Nanobody variants against the chaperone TorD

The target was the bacterial molecular chaperone TorD: MSAVRPDEFEALADAYAFLGNSLLRPMSQTASVGLDAGFWAAFPDFGSEAVAAAVRELALWAEAGSSAAEADRVRDVSVEYTQLFVGPPKPAAPPWETMNRAEGVTVGFGEPTFQMRQLLGAVGLELSNENRQYEDHMGIELLYLSELCRRAGARKGEAASSTASEPVNDAEAAETAGETAPEPTDFITKHPLAWIDFFSARVREAAPDGYFVRLLALTKALLQQQVACG

The starting nanobody, numbered sequentially along its chain, was: EVQLLESGGGEVQPGGSLRLSCAASGFFFGIYDMSWYRQAPGKQREWVSHIDVRGKADYAESVKGRFTISRDNAKNTLYLQMSSLRAEDTAVYYCARITYTELWKSTVWGQGTLVTVKP

Folding the sequences together gives this model.
């Protein structure tokens, strides 16, 4: 299993950003490209049979619904989203790490929330209060991972060009600040991958034939592939 | 590598038309909102038009009714159809991918294509 190639980091960053956004807002408020089997057919598999299988399942799901009007399909997925992640009276599958680390935890604010807040702060990021999310939301963890991948790809590209005696300047200071971020695989192991199975099981129980159980299968396959290559 | 490459600029008489293209590569074009900006000599870069992933378009007041933004996700291409061109439309036009998330703003700029409307 080879390490992630430099050109693959940008594709991973895109994939994690799409998956993260898909978990943070209903489809009526974000991209509906997941309804298009052609979108999934173009989705990279990163050399992973598990990723390819998860992508194929999403493509089949998208095609199976393709005879319905797009507005109706968006509404159905948005209803599924609300049932799973919002409520009322409460989400069927709470999407925060704190509530998915152990059975019986019903408090949504905990140590993973503070850990993520610290990690975000270390790279100059913070959560917008307008969306009323906690930092340990799976979607937020995936957006952070997207940024880690983007930075990892940029570092490898910059190394190829930095051989001459470069003067000290502001660009070097910015690169040094970025070096404090964890490696993507360390973050994956400690955070999203550590709880995605428990989270996915709750999604499957509540909506076994839906969009999000398939989306989380893809998410897990990507996380596992990146760790295996790491 | 993420790349945005504009084309279709040139010289045109007042009242004329041009169609700009932006070829995108190195990323999933279909998951991103896209925009056109322009910068006239000596001026700040200004927003011209925006199109979301679903194809919903929005325009600056100065170009509304004269410019049409569109996208072809199968070809990874963004377009700007410009008509009724005026001298004040002279500028370098930039394709942009501008992304806002709960955590960050990201902007990727193209290299630009020059549009000159002769006085």
């Amino acid at each position: 299993m080879s390490a992630v190639r430099p050109d693959e980091f940008e594709a991973l960053a895109d994939a994690y950003a799409f998956l993260g956004n898909s978990l943070l807002r209903p489809m009526s408020q974000t991209a509906s490209v997941g309804l298009d089997a052609g979108f999934w057919a173009a989705f990279p598999d990163f050399g992973s049979e598990a990723v390819a299988a998860a992508v194929r399942e999403l493509a089949l799901w998208a095609e199976a619904g393709s005879s319905a009007a797009e507005a109706d399909r968006v509404r159905d997925v948005s209803v599924e989203y609300t049932q799973l992640f919002v409520g009322p009276p409460k989400p069927a599958a709470p999407p925060w790490e704190t509530m998915n680390r152990a059975e019986g935890v019903t408090v949504g604010f905990g140590e993973p929330t503070f850990q993520m807040r610290q990690l975000l702060g270390a790279v100059g990021l913070e959560l917008s209060n307008e969306n009323r999310q906690y930092e340990d939301h799976m979607g937020i963890e995936l957006l952070y991972l997207s940024e880690l991948c983007r930075r990892a790809g940029a570092r490898k590209g910059e190394a190829a060009s930095s051989t001459a005696s470069e003067p000290v300047n502001d660009a070097e200071a910015a690169e040094t600040a970025g070096e404090t971020a964890p490696e993507p695989t360390d973050f994956i192991t400690k955070h999203p991958l550590a709880w995605i199975d428990f989270f996915s099981a709750r999604v499957r129980e509540a909506a076994p034939d839906g969009y999000f159980v398939r989306l989380l299968a893809l998410t897990k396959a990507l996380l596992q592939q990146q760790v295996a290559c790491g | 590598e993420v790349q945005l490459l504009e084309s279709g600029g040139g010289e045109v008489q007042p009242g004329g038309s041009l169609r700009l293209s932006c070829a995108a590569s190195g990323f999933f074009f279909g998951i991103y909102d896209m925009s056109w900006y322009r910068q006239a000599p000596g001026k700040q870069r200004e927003w011209v038009s925006h199109i979301d992933v679903r194809g919903k378009a929005d325009y600056a007041e100065s170009v509304k009714g004269r410019f049409t933004i569109s996208r072809d996700n199968a070809k990874n291409t963004l377009y700007l159809q410009m008509s009724s061109l005026r001298a004040e439309d002279t500028a370098v036009y930039y394709c942009a991918r501008i992304t806002y998330t709960e955590l960050w703003k990201s902007t990727v700029w193209g290299q630009g294509t020059l549009v000159t409307v002769k006085p």

All structures and outcomes here were computed, and none was confirmed by experiment.

The first design made the substitution R97K in CDR3. Of the two, the starting baseline and this variant, the better predicted binder was the baseline. The binder's Arg97 had sat close to a like charge, TorD's Arg150. Lysine kept that charge, and the variant could not be placed reliably on the target, so the contacts did not explain the preference for arginine.

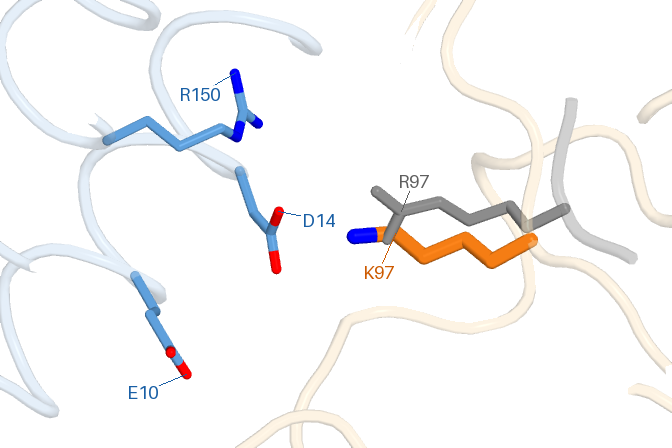
R97K near TorD's Glu10, Asp14 and Arg150, with the old side chain gray, the new one orange and target residues blue. These views use one predicted model apiece and draw its polar contacts as dashes; the text goes by what most predictions agree on, which may be fewer bonds.

G30F, in CDR1, essentially left predicted binding as it was. The binder's Gly30 had only grazed TorD's Val33, whereas the new ring rested against the target's Phe39. This added hydrophobic contact brought no clear benefit, and glycine was kept.

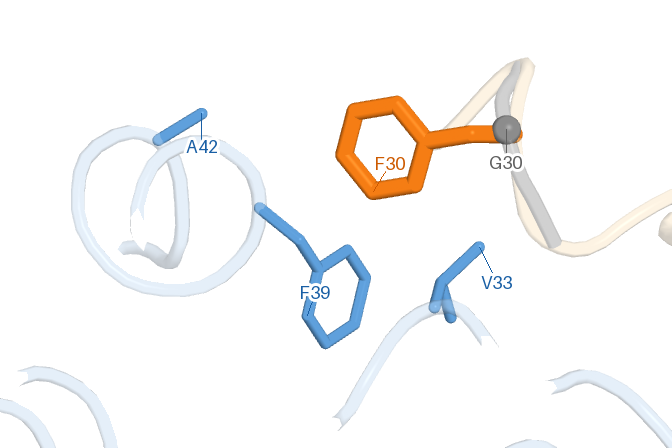
G30F with TorD's Val33, Phe39 and Ala42.

With Y32N in CDR1, the design was predicted to rank alongside the baseline. Asparagine preserved the tyrosine's hydrogen bond to TorD's Asp14 but lost its packing there, and the nanobody shifted. Its Arg54 gained a salt bridge with the target's Glu70 and its Trp104 met the target's Arg150, while its Glu102 lost a backbone hydrogen bond to TorD's Ser128. These changes may have offset one another. Tyrosine stayed.

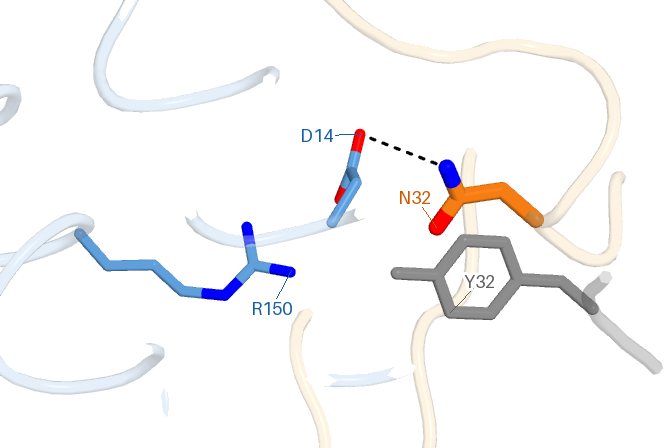
Y32N with TorD's Asp14 and Arg150.

Between the baseline and the CDR3 variant L103W, the prediction favored the baseline. The binder's Leu103 had nestled among TorD's Leu120, Leu127, Ile140, Leu143 and Tyr144, a largely helical, hydrophobic pocket. The variant yielded no dependable model of the complex. A rigid indole was probably too large for a space that suited leucine.

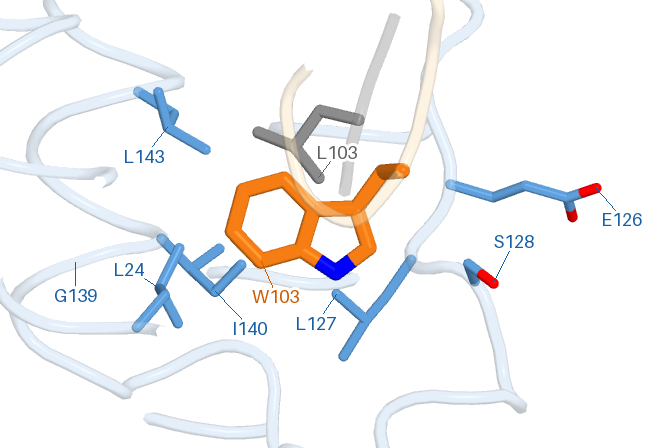
L103W laid onto the baseline pose, with TorD residues including Leu24, Leu127, Ile140 and Leu143.

The computed effect of E102W, also in CDR3, was to reduce binding. The binder's Glu102 had lain against TorD's Leu24 and Ile140, formed a salt bridge with its Arg25 and paired backbone to backbone with its Ser128. With tryptophan, the binding geometry became uncertain. Losing the charge pair and adding bulk were both plausible causes.

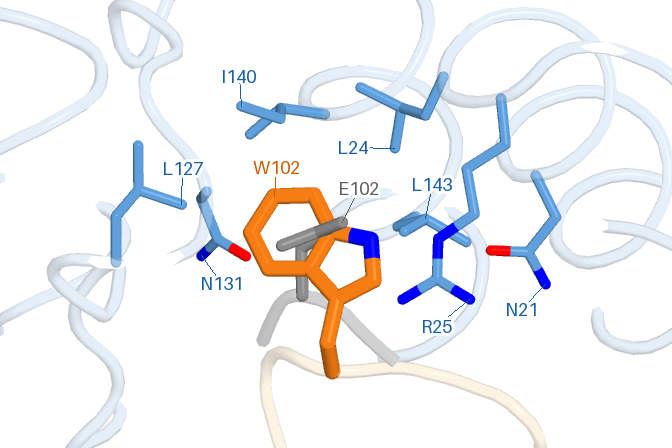
E102W with TorD's Leu24, Arg25, Asn131 and Ile140.

With I31V in CDR1, the design fell below the baseline in predicted binding. The binder's Ile31 had fitted against TorD's Asp14, Phe18 and Phe39, and the valine variant had no well-defined position on the target. Valine is similarly branched but one carbon smaller, which suggested that this aromatic patch needed the full reach of isoleucine.

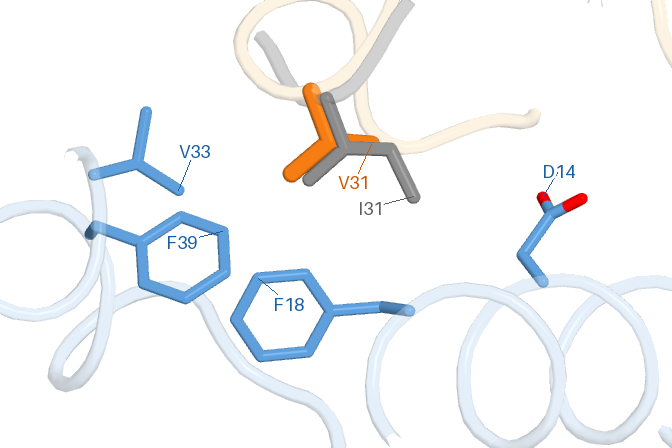
I31V with TorD's Asp14, Phe18, Val33 and Phe39.

Of the baseline and the CDR1 variant F28M, the variant was by far the better predicted binder. Both residues made a backbone hydrogen bond to TorD's Asp14 and lay against its Asp14 and Phe43, but methionine traded contact with the target's Pro44 for its Ala15 and Phe39. A flexible, unbranched chain probably fitted this hydrophobic recess better than a flat ring. Elsewhere, the binder's Lys105 gained packing and a backbone hydrogen bond with TorD's Glu166, and its Val108 met TorD's Thr163. The F28M design became the baseline.

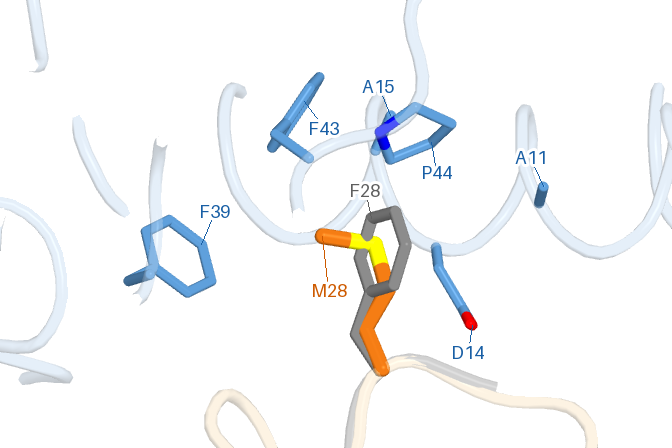
F28M with TorD's Asp14, Ala15, Phe39, Phe43 and Pro44.

Y100N, in CDR3, made essentially no difference to modelled binding. The binder's Tyr100 had merely brushed TorD's Val168, and asparagine found no consistent partner. The backbone bond from the binder's Lys105 to TorD's Glu166 disappeared, as did the contact of its Val108 with TorD's Thr163, suggesting that neither had contributed much. The substitution was not kept.

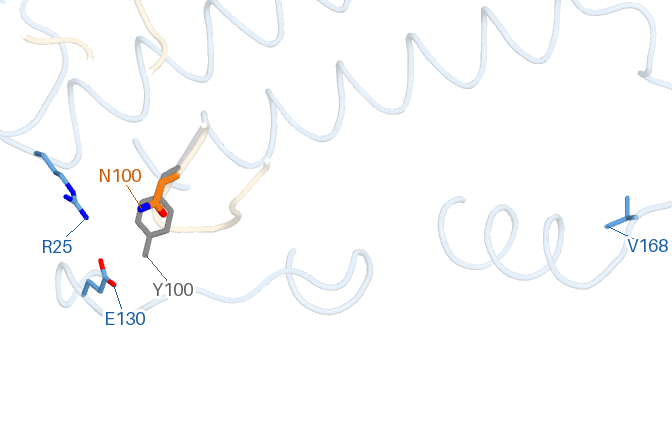
Y100N with TorD's Arg25, Glu130 and Val168.

With Y32E in CDR1, the design was expected to bind far less well than the baseline. The binder's Tyr32 had both leaned on and hydrogen-bonded to TorD's Asp14, and the variant gave no trustworthy complex. Since neutral asparagine had been tolerated, albeit before F28M, repulsion between two carboxylates was a likelier cause than loss of the ring alone.

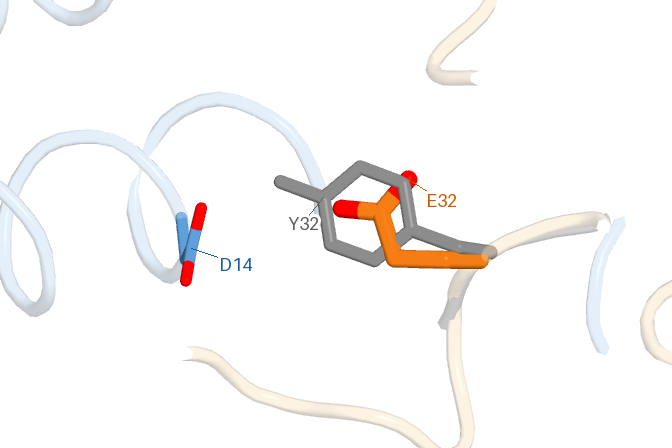
Y32E beside TorD's Asp14.

Compared with the CDR1 variant F27W, the baseline remained the better predicted binder. The binder's Phe27 had hardly reached TorD's Asp14, whereas tryptophan lay across the target's Ala11, Phe43 and Pro44, and the binder's Met28 gained contact with TorD's Phe18. However, the target's Asp14 lost both its hydrogen bond to the Met28 backbone and its contact with the binder's Ile31, and the framework residue Val2 left TorD's Glu10. The larger ring appeared to gain its contacts at the expense of more useful ones.

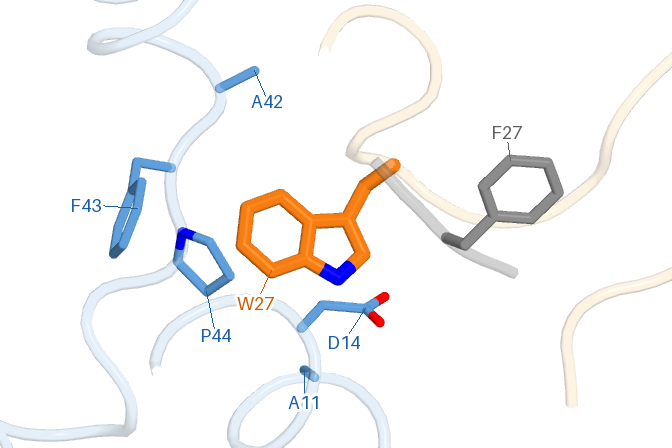
F27W, with the old binder laid onto the new pose, near TorD's Ala11, Asp14, Phe43 and Pro44.

What V53W did, in CDR2, was sharply reduce predicted binding. The binder's Val53 had rested on TorD's Ala31, and tryptophan spread over the target's Thr30, Ala31 and Ser32. The contacts alone did not account for the drop, although a loop of small, partly polar residues may have been a poor seat for so large a ring.

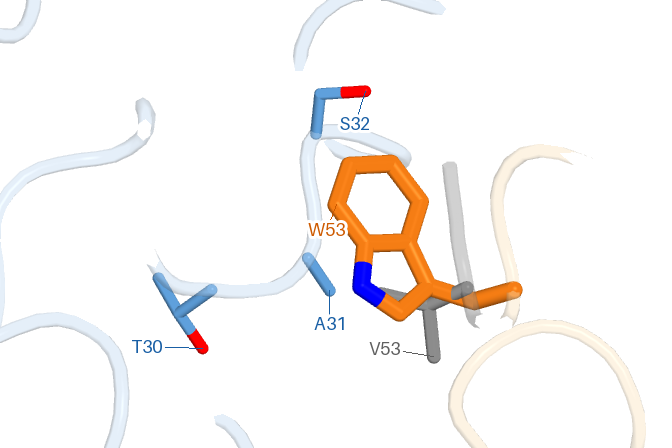
V53W with TorD's Thr30, Ala31 and Ser32.

With I31E in CDR1, the design ranked far below the baseline as a predicted binder. Isoleucine had covered TorD's Asp14, Phe18 and Phe39, while no reliable arrangement emerged for glutamate. A carboxylate there would probably have been shielded from water by aromatic rings and repelled by the aspartate. Together with I31V, this suggested that both size and nonpolar character mattered.

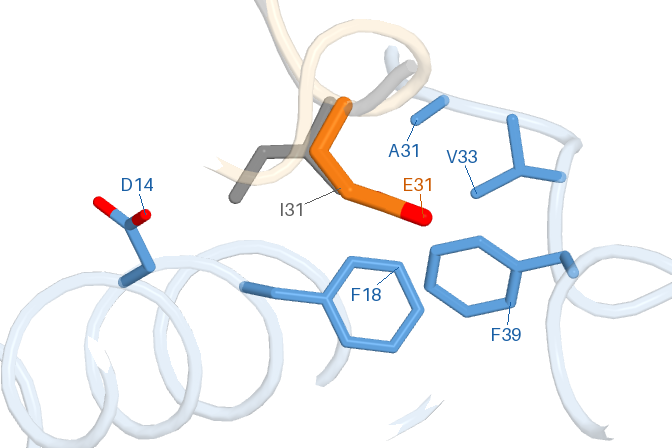
I31E laid onto the baseline pose, with TorD's Asp14, Phe18, Val33 and Phe39.

Of the baseline and the CDR1 variant G26A, neither was clearly the better predicted binder. Glycine and alanine both only skimmed TorD's Glu10, as might be expected at the rim of an interface. The binder's Lys105 stopped packing against the target's Glu166 at no evident cost, and the baseline was unchanged.

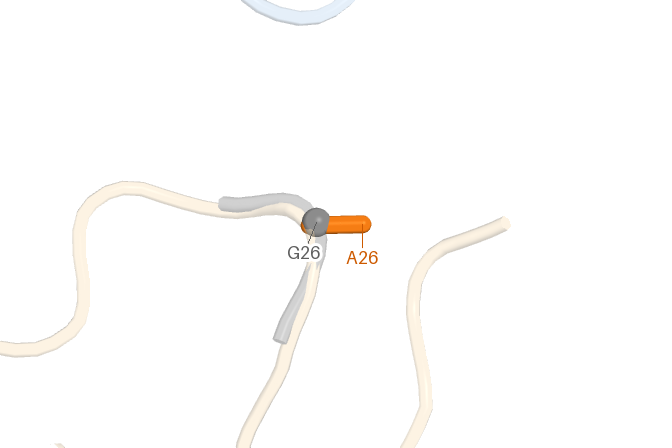
G26A, with no TorD residue close enough to be drawn.

Y100D, in CDR3, boosted predicted binding. The tyrosine's glancing contact with TorD's Val168 gave way to an equally light contact between aspartate and the target's Arg25, while the binder's Lys105 lost its hold on TorD's Glu166. No salt bridge was modelled for the aspartate, but similarly sized, neutral asparagine had brought no gain, so attraction to the arginine was a reasonable inference. Y100D joined F28M in the baseline.

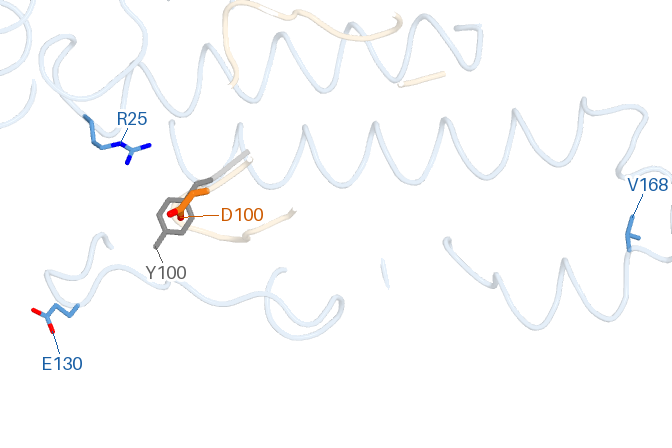
Y100D with TorD's Arg25, Glu130 and Val168.

With M28G in CDR1, predicted binding fell far below that of the baseline. Glycine kept the backbone hydrogen bond to TorD's Asp14 but gave up the methionine's packing against the target's Asp14, Phe39 and Phe43. The nanobody moved, bringing its Val53 against TorD's Thr30. The backbone bond was apparently insufficient without a side chain to fill the recess, and methionine stayed.

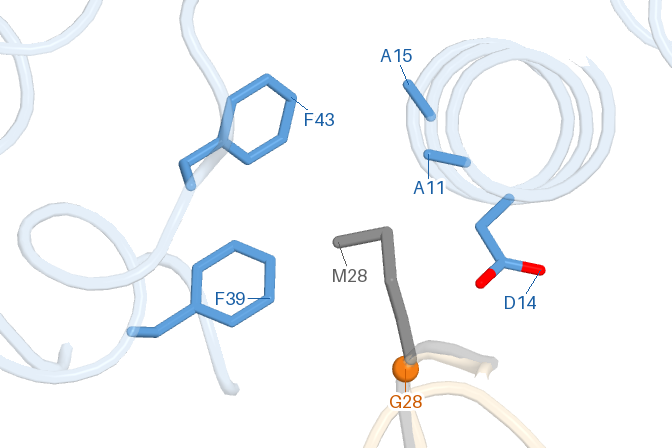
M28G with TorD's Asp14, Ala15, Phe39 and Phe43.

Between the baseline and the CDR3 variant T99Q, the better predicted binder was the variant. The binder's Thr99 had made no lasting contact, and glutamine only just reached TorD's Ala17. Nearby, the binder's Glu102 gained a hydrogen bond to the target's Asn131, so the benefit may have been indirect, through a better-seated CDR3. The substitution was carried forward.

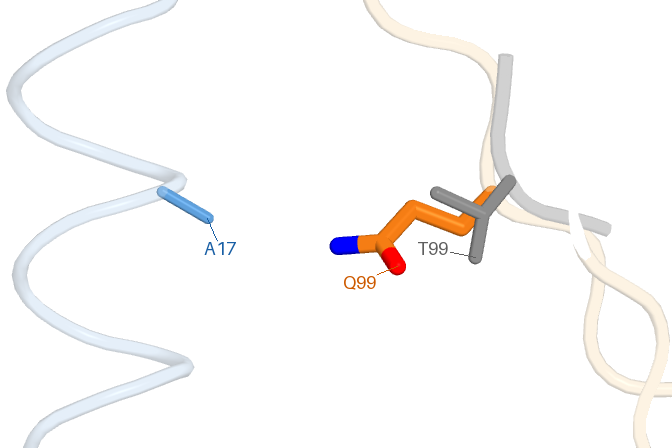
T99Q beside TorD's Ala17.

The best design overall carried F28M/T99Q/Y100D, had a confidently modelled interface and was predicted to bind far better than the start: EVQLLESGGGEVQPGGSLRLSCAASGFMFGIYDMSWYRQAPGKQREWVSHIDVRGKADYAESVKGRFTISRDNAKNTLYLQMSSLRAEDTAVYYCARIQDTELWKSTVWGQGTLVTVKP

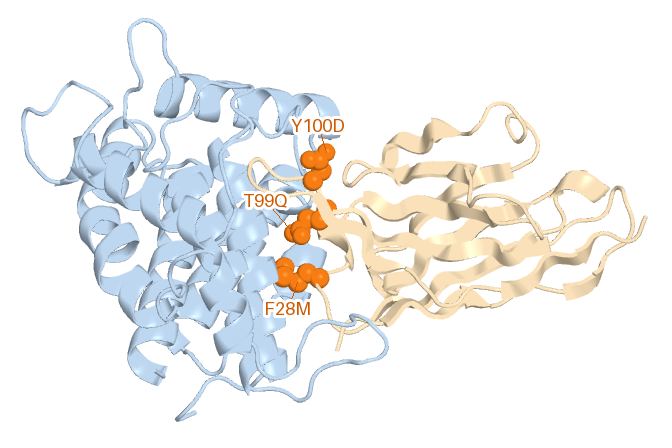
The whole final complex, with TorD pale blue, the nanobody pale orange and the F28M/T99Q/Y100D side chains as orange spheres.

The predictions favored a binder that filled two hydrophobic sites on TorD with side chains of the appropriate size. At the first, around the target's Phe18, Phe39 and Phe43, CDR1 did best with flexible methionine at 28 and isoleucine at 31. TorD's adjacent Asp14 took hydrogen bonds from the binder's backbone at 28 and from a neutral residue at 32, either tyrosine or asparagine. At the second, formed by the target's Leu120, Leu127, Ile140 and Leu143, the preferred CDR3 residue was Leu103, with the binder's Thr101 and Trp104 packing alongside, though neither of those was varied.

Negative charge was favored near TorD's Arg25, where the binder's Glu102 made a salt bridge and its Asp100 lay close by. In the same binder loop, glutamine outranked threonine at 99 and arginine outranked lysine at 97, for less certain reasons. The predictions disfavored acidic residues at binder positions 31 and 32, shrinking the side chain at 31 or removing it at 28, and tryptophan at 27, 53, 102 or 103. Enlarging the peripheral glycines at 26 and 30 gained nothing, and on this target fit and local charge appeared to count for more than added bulk.